# Nanobody substitutions at a thioesterase interface

The starting design was a nanobody (VHH) that sat against a thioesterase mainly through CDR3, which lay along a target helix and the edge of a neighbouring strand. All statements about binding here rest on the predicted quality of modelled interfaces, and neither structures nor outcomes were tested experimentally.

Target sequence: MNFYEKKYTVTSTEIDEYKHVNNVVYVKWMQEVSSEHWALLISNIPTPDYVWFVIRHEIDYKKQGALGDEVIIKTWVGETAGIKSIRHFEVRRGEDILVKSQTIFCLLDAKTQKPKRVTKEITNLLLGKK

Starting design: QVQLVESGGGLVQAGGSLRLSCAASGFTSSTYYPAWYRQAPGKQRELVAAINSDNEARYADFVKGRFTISRGNAKNTVYLQMNSLSVEDTAVYYCATFVYTERIMGQFYWGQGTQVTVSS

Here is the predicted structure of the unmutated complex.
């Protein structure tokens, strides 16, 4: 319940000249699923006065993706404390793990863009709790 | 500076059709996902239709093929064609967009809403 999954079918636009999924495509997918999950979490509440800003992506490329692969990208929120939150990702083709990664986000005030402390309310929202 | 302006709401008889329009402005260089939400009195706001990151339309189960979300030829215009309307579709309809960048996870922007009233 505190995760988000999205299915992708690899098309020719995601393939490099070696006929494997371009590594940059996985970053695009990570950005997409992070944003979609966050959109679901905040869709029924007043617009937050803060934003999550990317500080770091850490990506392990385990196996190659190929044209026509059907993959599932799973994302979930991990440790959240101070001004930061860690989001995890896993790209699978069946039982094969193609990519494991994480993104470190910093919480910023939406108007001033200065760091903002993560409250328990924000942590509960990230985890899908009320 | 993002602004969304809805139009096309009104009173319609059951079984009828209505087309909602949304004009969005104030985007500089962002990926955005247009959507329509609705809220009936005393109920939570609920998704009606959205165009996702794959540029494909997605619909709530209650739509059942009756509504169509589309982008207009004009940049930043989104439509909701609503057919076979019933009294249960009476609500305030909101144009929404979720905007994110490579560095910002994203935030919703909402219009003021347009009333749709379906009479029996």
């Amino acid at each position: 319940m505190n995760f988000y999954e999205k299915k992708y079918t690899v098309t020719s636009t995601e393939i490099d000249e070696y006929k494997h999924v371009n590594n940059v495509v996985y970053v695009k997918w990570m950005q997409e699923v992070s944003s979609e999950h966050w959109a679901l979490l905040i869709s029924n509440i007043p617009t937050p006065d803060y934003v999550w800003f990317v500080i770091r992506h850490e990506i392990d490329y385990k196996k190659q993706g190929a044209l026509g692969d059907e993959v599932i990208i799973k994302t979930w929120v991990g440790e959240t404390a101070g001004i930061k939150s860690i989001r995890h990702f896993e790209v699978r083709r069946g039982e094969d793990i193609l990519v494991k990664s994480q993104t470190i986000f910093c919480l910023l005030d939406a108007k001033t863009q200065k760091p903002k402390r993560v409250t328990k309310e924000i942590t509960n929202l990230l985890l899908g709790k009320k | 500076q993002v602004q969304l302006v809805e139009s096309g709401g009104g009173l319609v008889q059951a079984g009828g059709s209505l087309r909602l329009s949304c004009a969005a402005s104030g985007f500089t260089s962002s990926t955005y996902y247009p959507a329509w939400y609705r809220q009936a009195p005393g109920k939570q706001r609920e998704l009606v239709a959205a165009i996702n990151s794959d540029n494909e339309a997605r619909y709530a189960d209650f739509v059942k093929g009756r509504f169509t979300i589309s982008r207009g030829n004009a940049k930043n215009t989104v439509y909701l064609q609503m057919n076979s309307l019933s009294v249960e579709d009476t609500a305030v309809y909101y144009c929404a967009t979720f905007v994110y960048t490579e560095r910002i996870m994203g935030q919703f922007y909402w219009g003021q809403g347009t009333q749709v009233t379906v009479s029996s």

Residues are numbered sequentially along each chain, not by an antibody scheme. Binder Phe98, Tyr100 and Phe108 rested on the target helix between Gln31 and Ser43. Binder Arg103 and Met105 made backbone hydrogen bonds with target Val54 and Trp52 on the strand, and the Met105 side chain lay among target Ser34, Trp38, Trp52 and Phe105. In CDR2, Ser53 hydrogen-bonded to target Lys6 and Glu36.

Design 1. With Met105→Ile and Gln107→Arg in CDR3, the binder was predicted to hold the target less firmly. Ile105 kept the backbone bond to target Trp52 but lost target Trp38 and Ser35. Arg107 lay against target Val51, giving up the glutamine's hydrogen bond to the backbone of target Pro48. The binder shifted, and its Ser53 lost its hydrogen bonds. A branched side chain may fit between helix and strand less well than methionine, but neither substitution was tested alone. The starting design remained the template, the base for further substitutions.

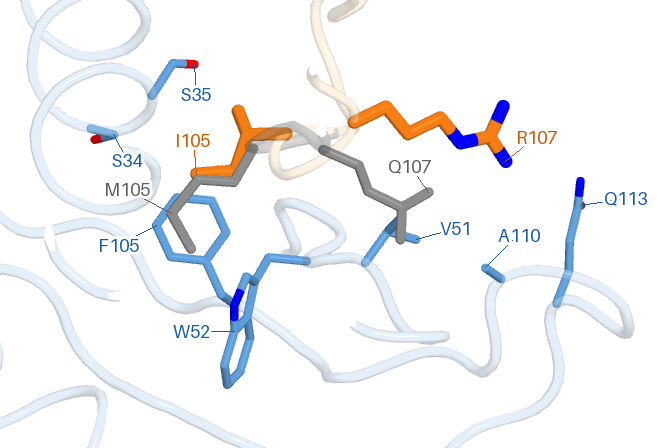
Met105→Ile and Gln107→Arg near target Ser34, Val51, Trp52 and Phe105, with old side chains in gray, new ones in orange and target residues in blue. The close-ups each come from a single predicted structure, whose polar contacts are dashed; some don't hold up in repeat predictions, and the text doesn't count them.

Design 2. Introducing Arg58→Phe in CDR2, with Tyr100→Lys and Gln107→Leu in CDR3, lowered predicted binding. Phe58 reached target Lys6 and Lys7, where arginine had found no lasting partner. However, Lys100 only grazed target Gln31, whereas tyrosine had covered target Gln31, Glu32 and Ser35, and Leu107 lost the bond to target Pro48. The binder moved, and the lost helix packing may have outweighed the new contacts. None of these substitutions was kept.

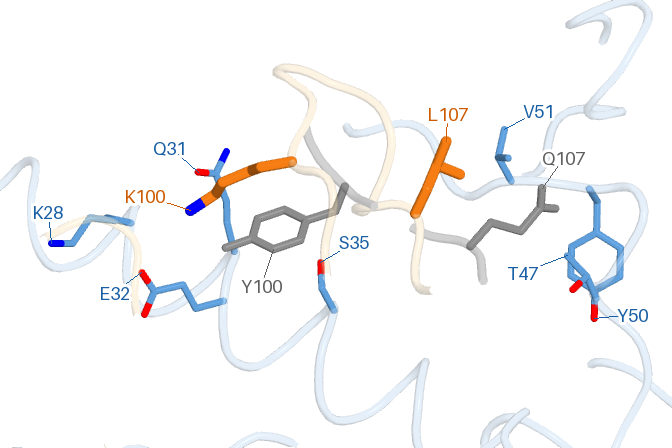
Gln107→Leu and Tyr100→Lys beside target Gln31, Glu32, Ser35 and Val51.

Design 3. When Phe98→Met was introduced into the template's CDR3, predicted binding improved. Methionine met the same target residues as the ring had: Ser35, Trp38 and Ala39. The binder resettled, bringing its Leu47 onto target Ser43 and its Arg58 onto target Leu40, although its Arg45, Met105 and Gly106 lost hydrogen bonds to the helix. The flexible side chain plausibly allowed a better overall seating. This design became the template.

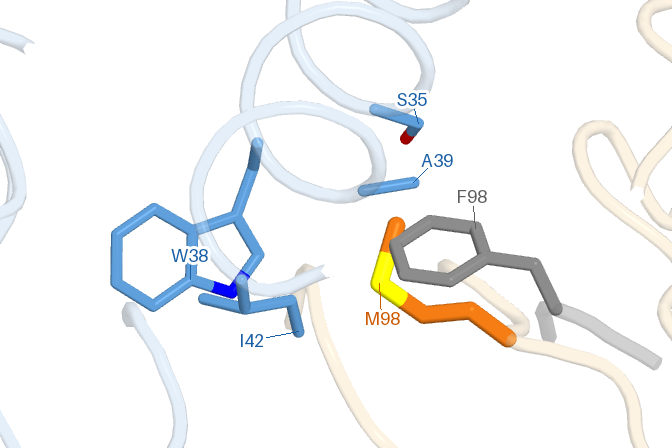
Phe98→Met against target Ser35, Trp38, Ala39 and Ile42.

Design 4. The predicted consequence of Tyr100→Val was weaker binding. Tyrosine had leaned on target Gln31, while valine only brushed target Ser35. The binder shifted and its Arg58 left target Leu40. Valine was probably too short to stand in for the ring, and Tyr100 stayed.

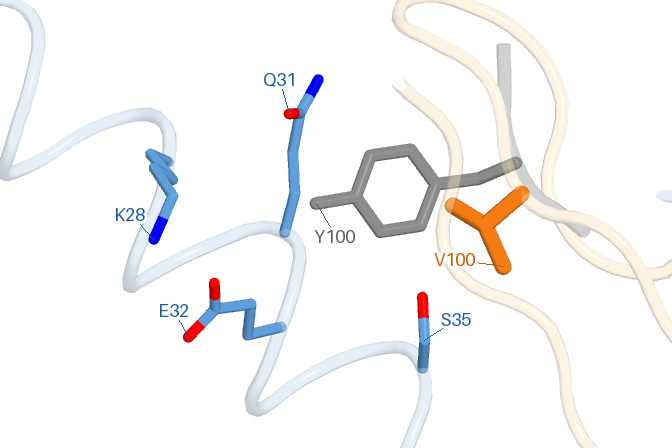
Tyr100→Val near target Lys28, Gln31, Glu32 and Ser35.

Design 5. With Tyr33→Phe in CDR1, the modelled binder held the target about as firmly as before. Without its hydroxyl, the ring moved from target Ala39 to target Ser35 and Glu36, and binder Ile104 lost contact with target Phe53. The hydroxyl appeared dispensable, but the template was unchanged.

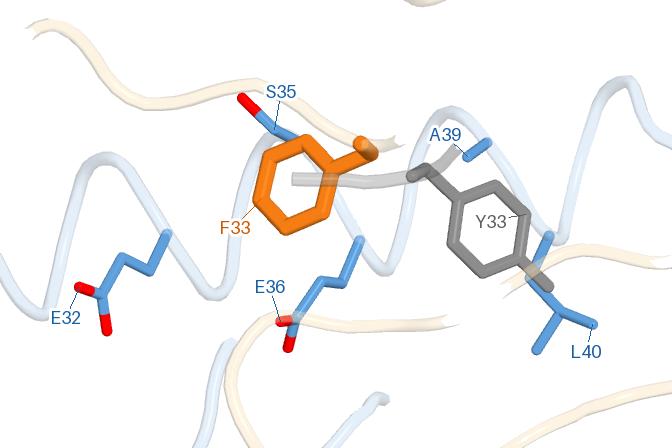
Tyr33→Phe alongside target Ser35, Glu36, Ala39 and Leu40.

Design 6. Introducing Arg58→Tyr left predicted binding about the same. Both side chains rested on target Leu40, suggesting that either a ring or arginine's aliphatic stem could cover this hydrophobic spot. Binder Gln107 lost its contact with target Val51. The template again stood.

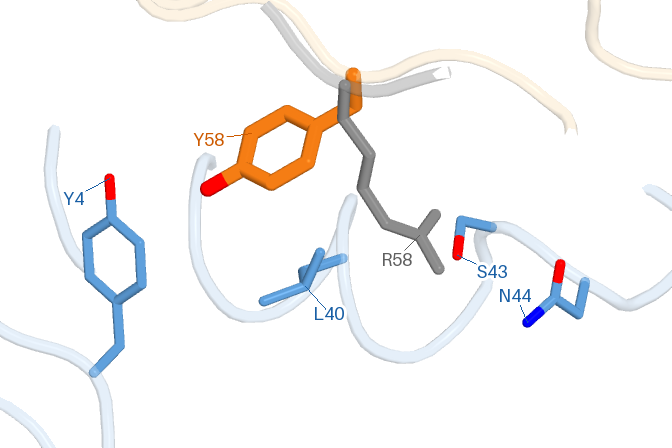
Arg58→Tyr near target Tyr4, Leu40, Ser43 and Asn44.

Design 7. When Tyr33→Phe, Arg58→Tyr and the CDR3 substitution Val99→Thr entered the template together, predicted binding improved. Phe33 now spanned target Glu36, Ala39 and Leu40, Tyr58 stayed on that same leucine, and binder Tyr32 gained target Ser35. Binder position 99 had no persistent target contact before or after. Since each ring substitution had been neutral alone, the gain could have come from their pairing or from an indirect effect of Thr99 on the loop. All three were carried forward.

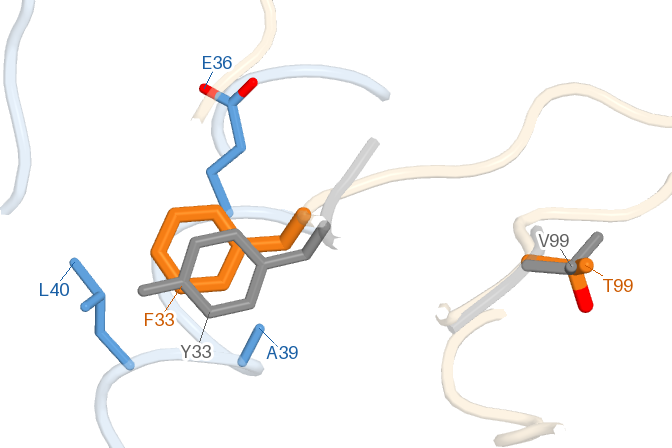
Tyr33→Phe and Val99→Thr, shown with target Glu36, Ala39 and Leu40.

Design 8. The computed consequence of Tyr58→Trp was essentially preserved binding. The larger ring kept target Leu40 and added target Tyr4, but binder Tyr32 came away from target Glu32 and Ser35. Gains and losses may have cancelled, and the template kept Tyr58.

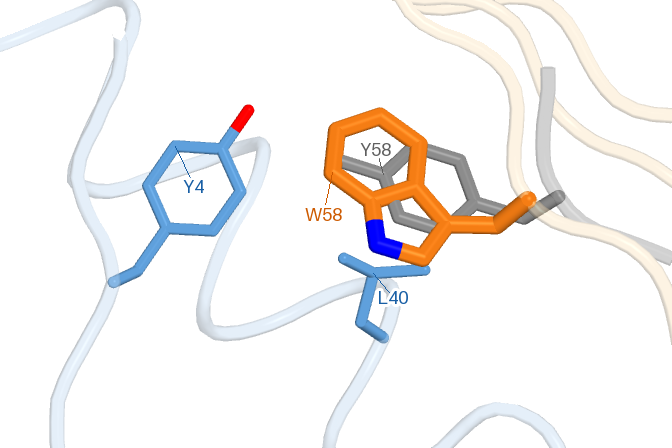
Tyr58→Trp beside target Tyr4 and Leu40.

Design 9. With Gly106→Asp in CDR3, the binder was expected to hold the target less firmly. Glycine had only skimmed target Trp38, Tyr50 and Val51. Aspartate pressed against target Trp38 and Val51 and hydrogen-bonded to Trp38 and the backbone of target Trp52. Those bonds perhaps failed to repay the cost of stripping water from a charged group in largely nonpolar surroundings. Glycine was retained.

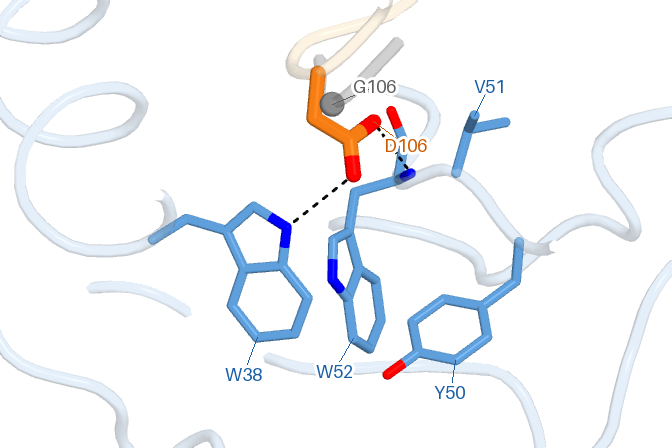
Gly106→Asp among target Trp38, Tyr50, Val51 and Trp52.

Design 10. Introducing Asn52→Thr in CDR2 raised predicted binding. Threonine remained against target Glu36 and gave up the asparagine's hydrogen bond to target Tyr4, with no change elsewhere. The contacts did not explain the improvement. Thr52 joined the template.

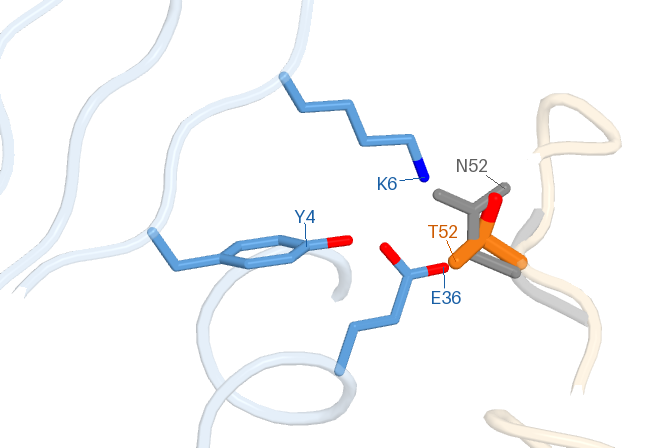
Asn52→Thr near target Tyr4, Lys6 and Glu36.

Design 11. When Thr52→Asp was introduced, predicted binding declined sharply. Aspartate restored the hydrogen bond to target Tyr4 but placed a negative charge next to target Glu36. Binder Tyr32 also lost its hold on the helix, and binder Ser53 its bond to target Glu32. Repulsion between the carboxylates was the likely cause, and the template kept threonine.

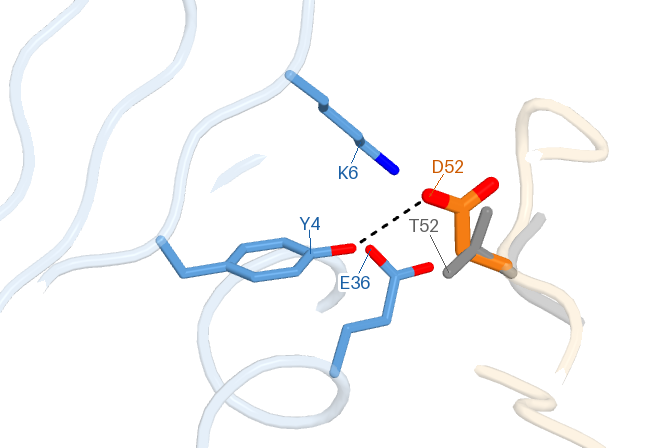
Thr52→Asp near target Tyr4, Lys6 and Glu36.

Design 12. The predicted consequence of Ser53→Trp in CDR2 was little change in binding. Serine's hydrogen bonds to target Lys6 and Glu32 gave way to ring packing against target Tyr8, Trp29 and Glu32, while the backbone bond to target Glu36 survived. Added surface contact apparently made up for the polar bonds. Ser53 stayed in the template.

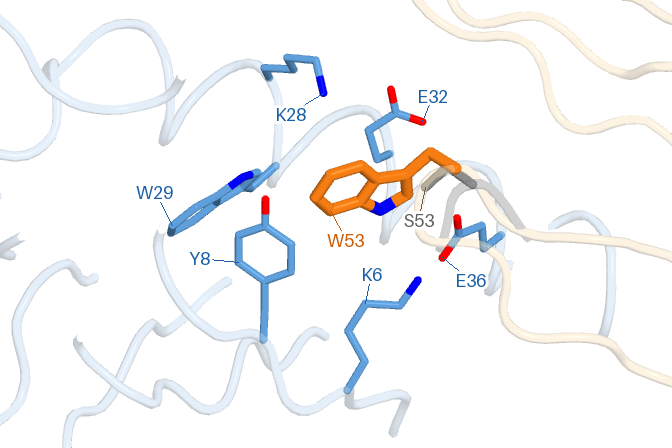
Ser53→Trp with target Lys6, Tyr8, Trp29, Glu32 and Glu36.

Design 13. With Glu102→Gly and Phe108→Val in CDR3, the binder was predicted to hold the target more firmly. Glu102 had lacked a stable partner, and glycine made only glancing contact with target Gln31. Val108 kept target Thr47 but released target Ile42. Binder Met98 gained target Trp38 and Ala39, and framework Tyr37 hydrogen-bonded to the backbone of target Ser43. Less bulk may have let the binder close on the helix, or glycine may have eased the loop; the effects could not be separated. Both substitutions entered the template.

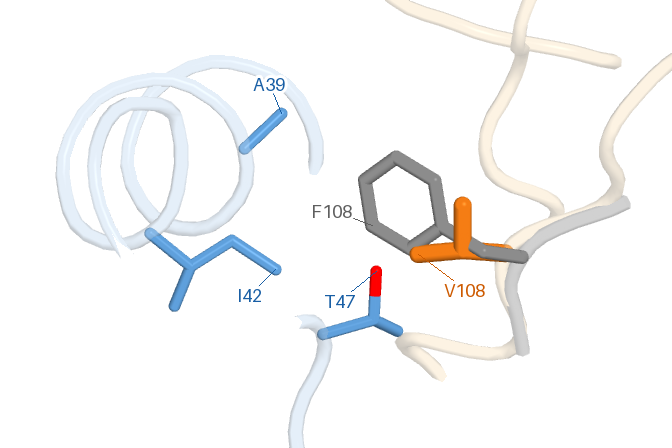
Phe108→Val beside target Ala39, Ile42 and Thr47.

Design 14. Introducing Phe33→Tyr, Tyr100→Glu and Gly102→Tyr greatly lowered predicted binding. Tyr100 had by then been lying against target Gln31, Val54 and Phe105, whereas glutamate scarcely reached the helix. Tyr33 lost target Ala39 and Leu40 as the binder shifted, and Tyr102, like glycine, only brushed target Gln31. A charge at the partly hydrophobic site of Tyr100 was a plausible contributor, though not isolated. The template was left as it was.

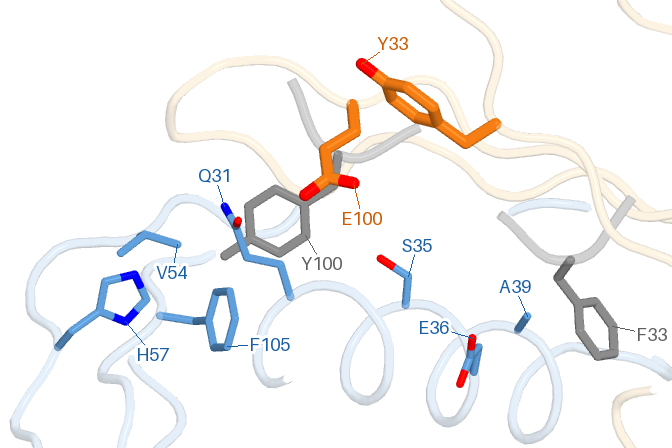
Tyr100→Glu and Phe33→Tyr with target Gln31, Ser35, Ala39, Val54 and Phe105.

Design 15. When Tyr32→Phe in CDR1 was introduced with Tyr100→Phe and Arg103→Tyr in CDR3, predicted binding declined. Phe100 kept the tyrosine's contacts and added target Ser34, but Phe32 no longer engaged target Glu32 or Ser35. Tyr103 preserved the backbone pairing with target Val54 while losing the arginine's packing and side-chain hydrogen bond there. The losses pointed to binder positions 32 and 103 without clearing Phe100, and none of the three was kept.

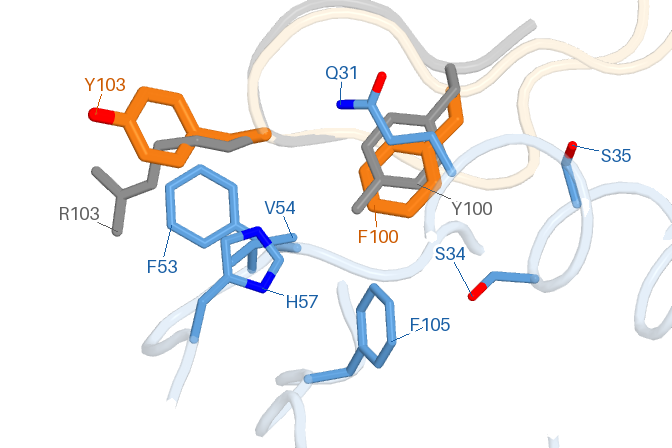
Tyr100→Phe and Arg103→Tyr near target Gln31, Ser34, Phe53, Val54 and Phe105.

Design 16. The modelled consequence of Tyr100→Leu was much weaker binding. Leucine still touched target Gln31 but not target Val54 or Phe105, and binder Tyr32 and Tyr37 lost their helix contacts. As with valine, hydrophobicity alone seemed insufficient, and the ring's length and flat face probably mattered. Tyr100 was retained.

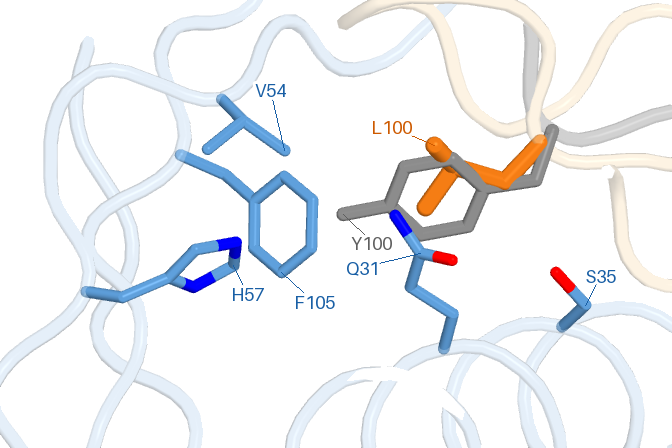
Tyr100→Leu with target Gln31, Val54, His57 and Phe105.

Design 17. With Thr52→Lys and Gly106→Glu, the binder held the target less firmly in the prediction. Lys52 left target Glu36 for a salt bridge with target Glu14, a hydrogen bond to target Tyr8 and contact with target Glu32. Glu106 merely grazed target Val51. The binder shifted, costing its Tyr32 and Phe33 helix contacts that the new polar bonds may not have replaced. Either substitution could have been responsible, and neither was kept.

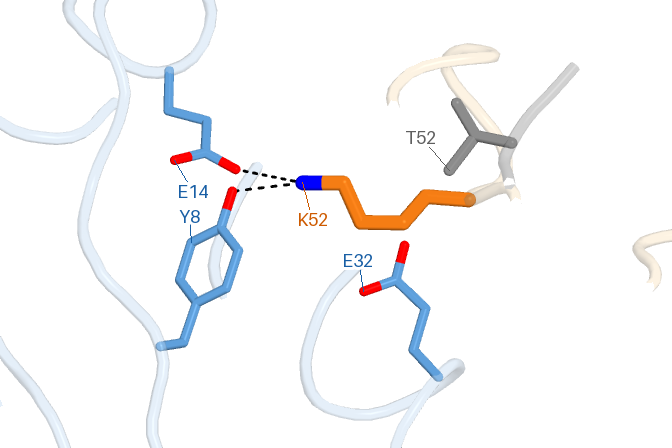
Thr52→Lys near target Tyr8, Glu14 and Glu32, with the old binder superimposed on the new pose.

Design 13 was the best overall, with a confidently modelled interface and far better predicted binding than the starting design. It carried Tyr33→Phe, Asn52→Thr, Arg58→Tyr, Phe98→Met, Val99→Thr, Glu102→Gly and Phe108→Val.

Final sequence: QVQLVESGGGLVQAGGSLRLSCAASGFTSSTYFPAWYRQAPGKQRELVAAITSDNEAYYADFVKGRFTISRGNAKNTVYLQMNSLSVEDTAVYYCATMTYTGRIMGQVYWGQGTQVTVSS

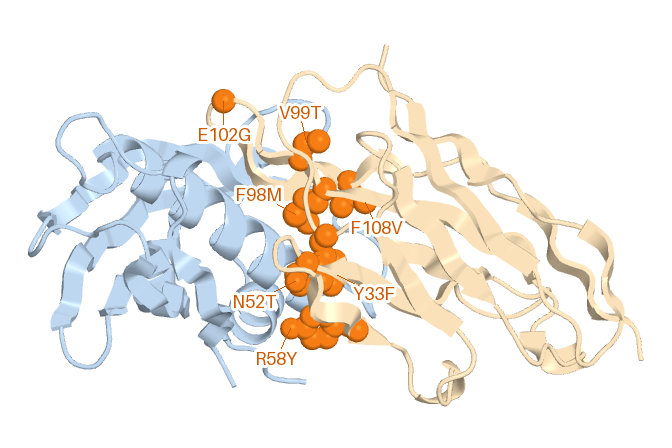
The whole final complex, with the target in pale blue, the binder in pale orange and side chains that differ from the start as orange spheres.

The predictions favored a binder that covered the target helix while pairing with the adjacent strand. In CDR3, that meant flexible Met98 on the helix and the Tyr100 ring reaching target Val54 and Phe105. Binder Arg103, Ile104 and Met105 held the strand edge, although none was varied alone, and small residues at binder positions 102 and 108 were favored as a pair. In the other loops, Tyr32, Phe33 and Tyr58 laid rings along the helix, and small, neutral Thr52 suited the spot beside target Glu36. Binder positions 53 and 58 tolerated tryptophan without benefit.

The predictions disfavored aliphatic replacements for binder Tyr100 and acidic side chains at binder positions 52 and 106. Extra hydrogen bonds did not rescue a charge placed beside a like charge or against a largely nonpolar surface.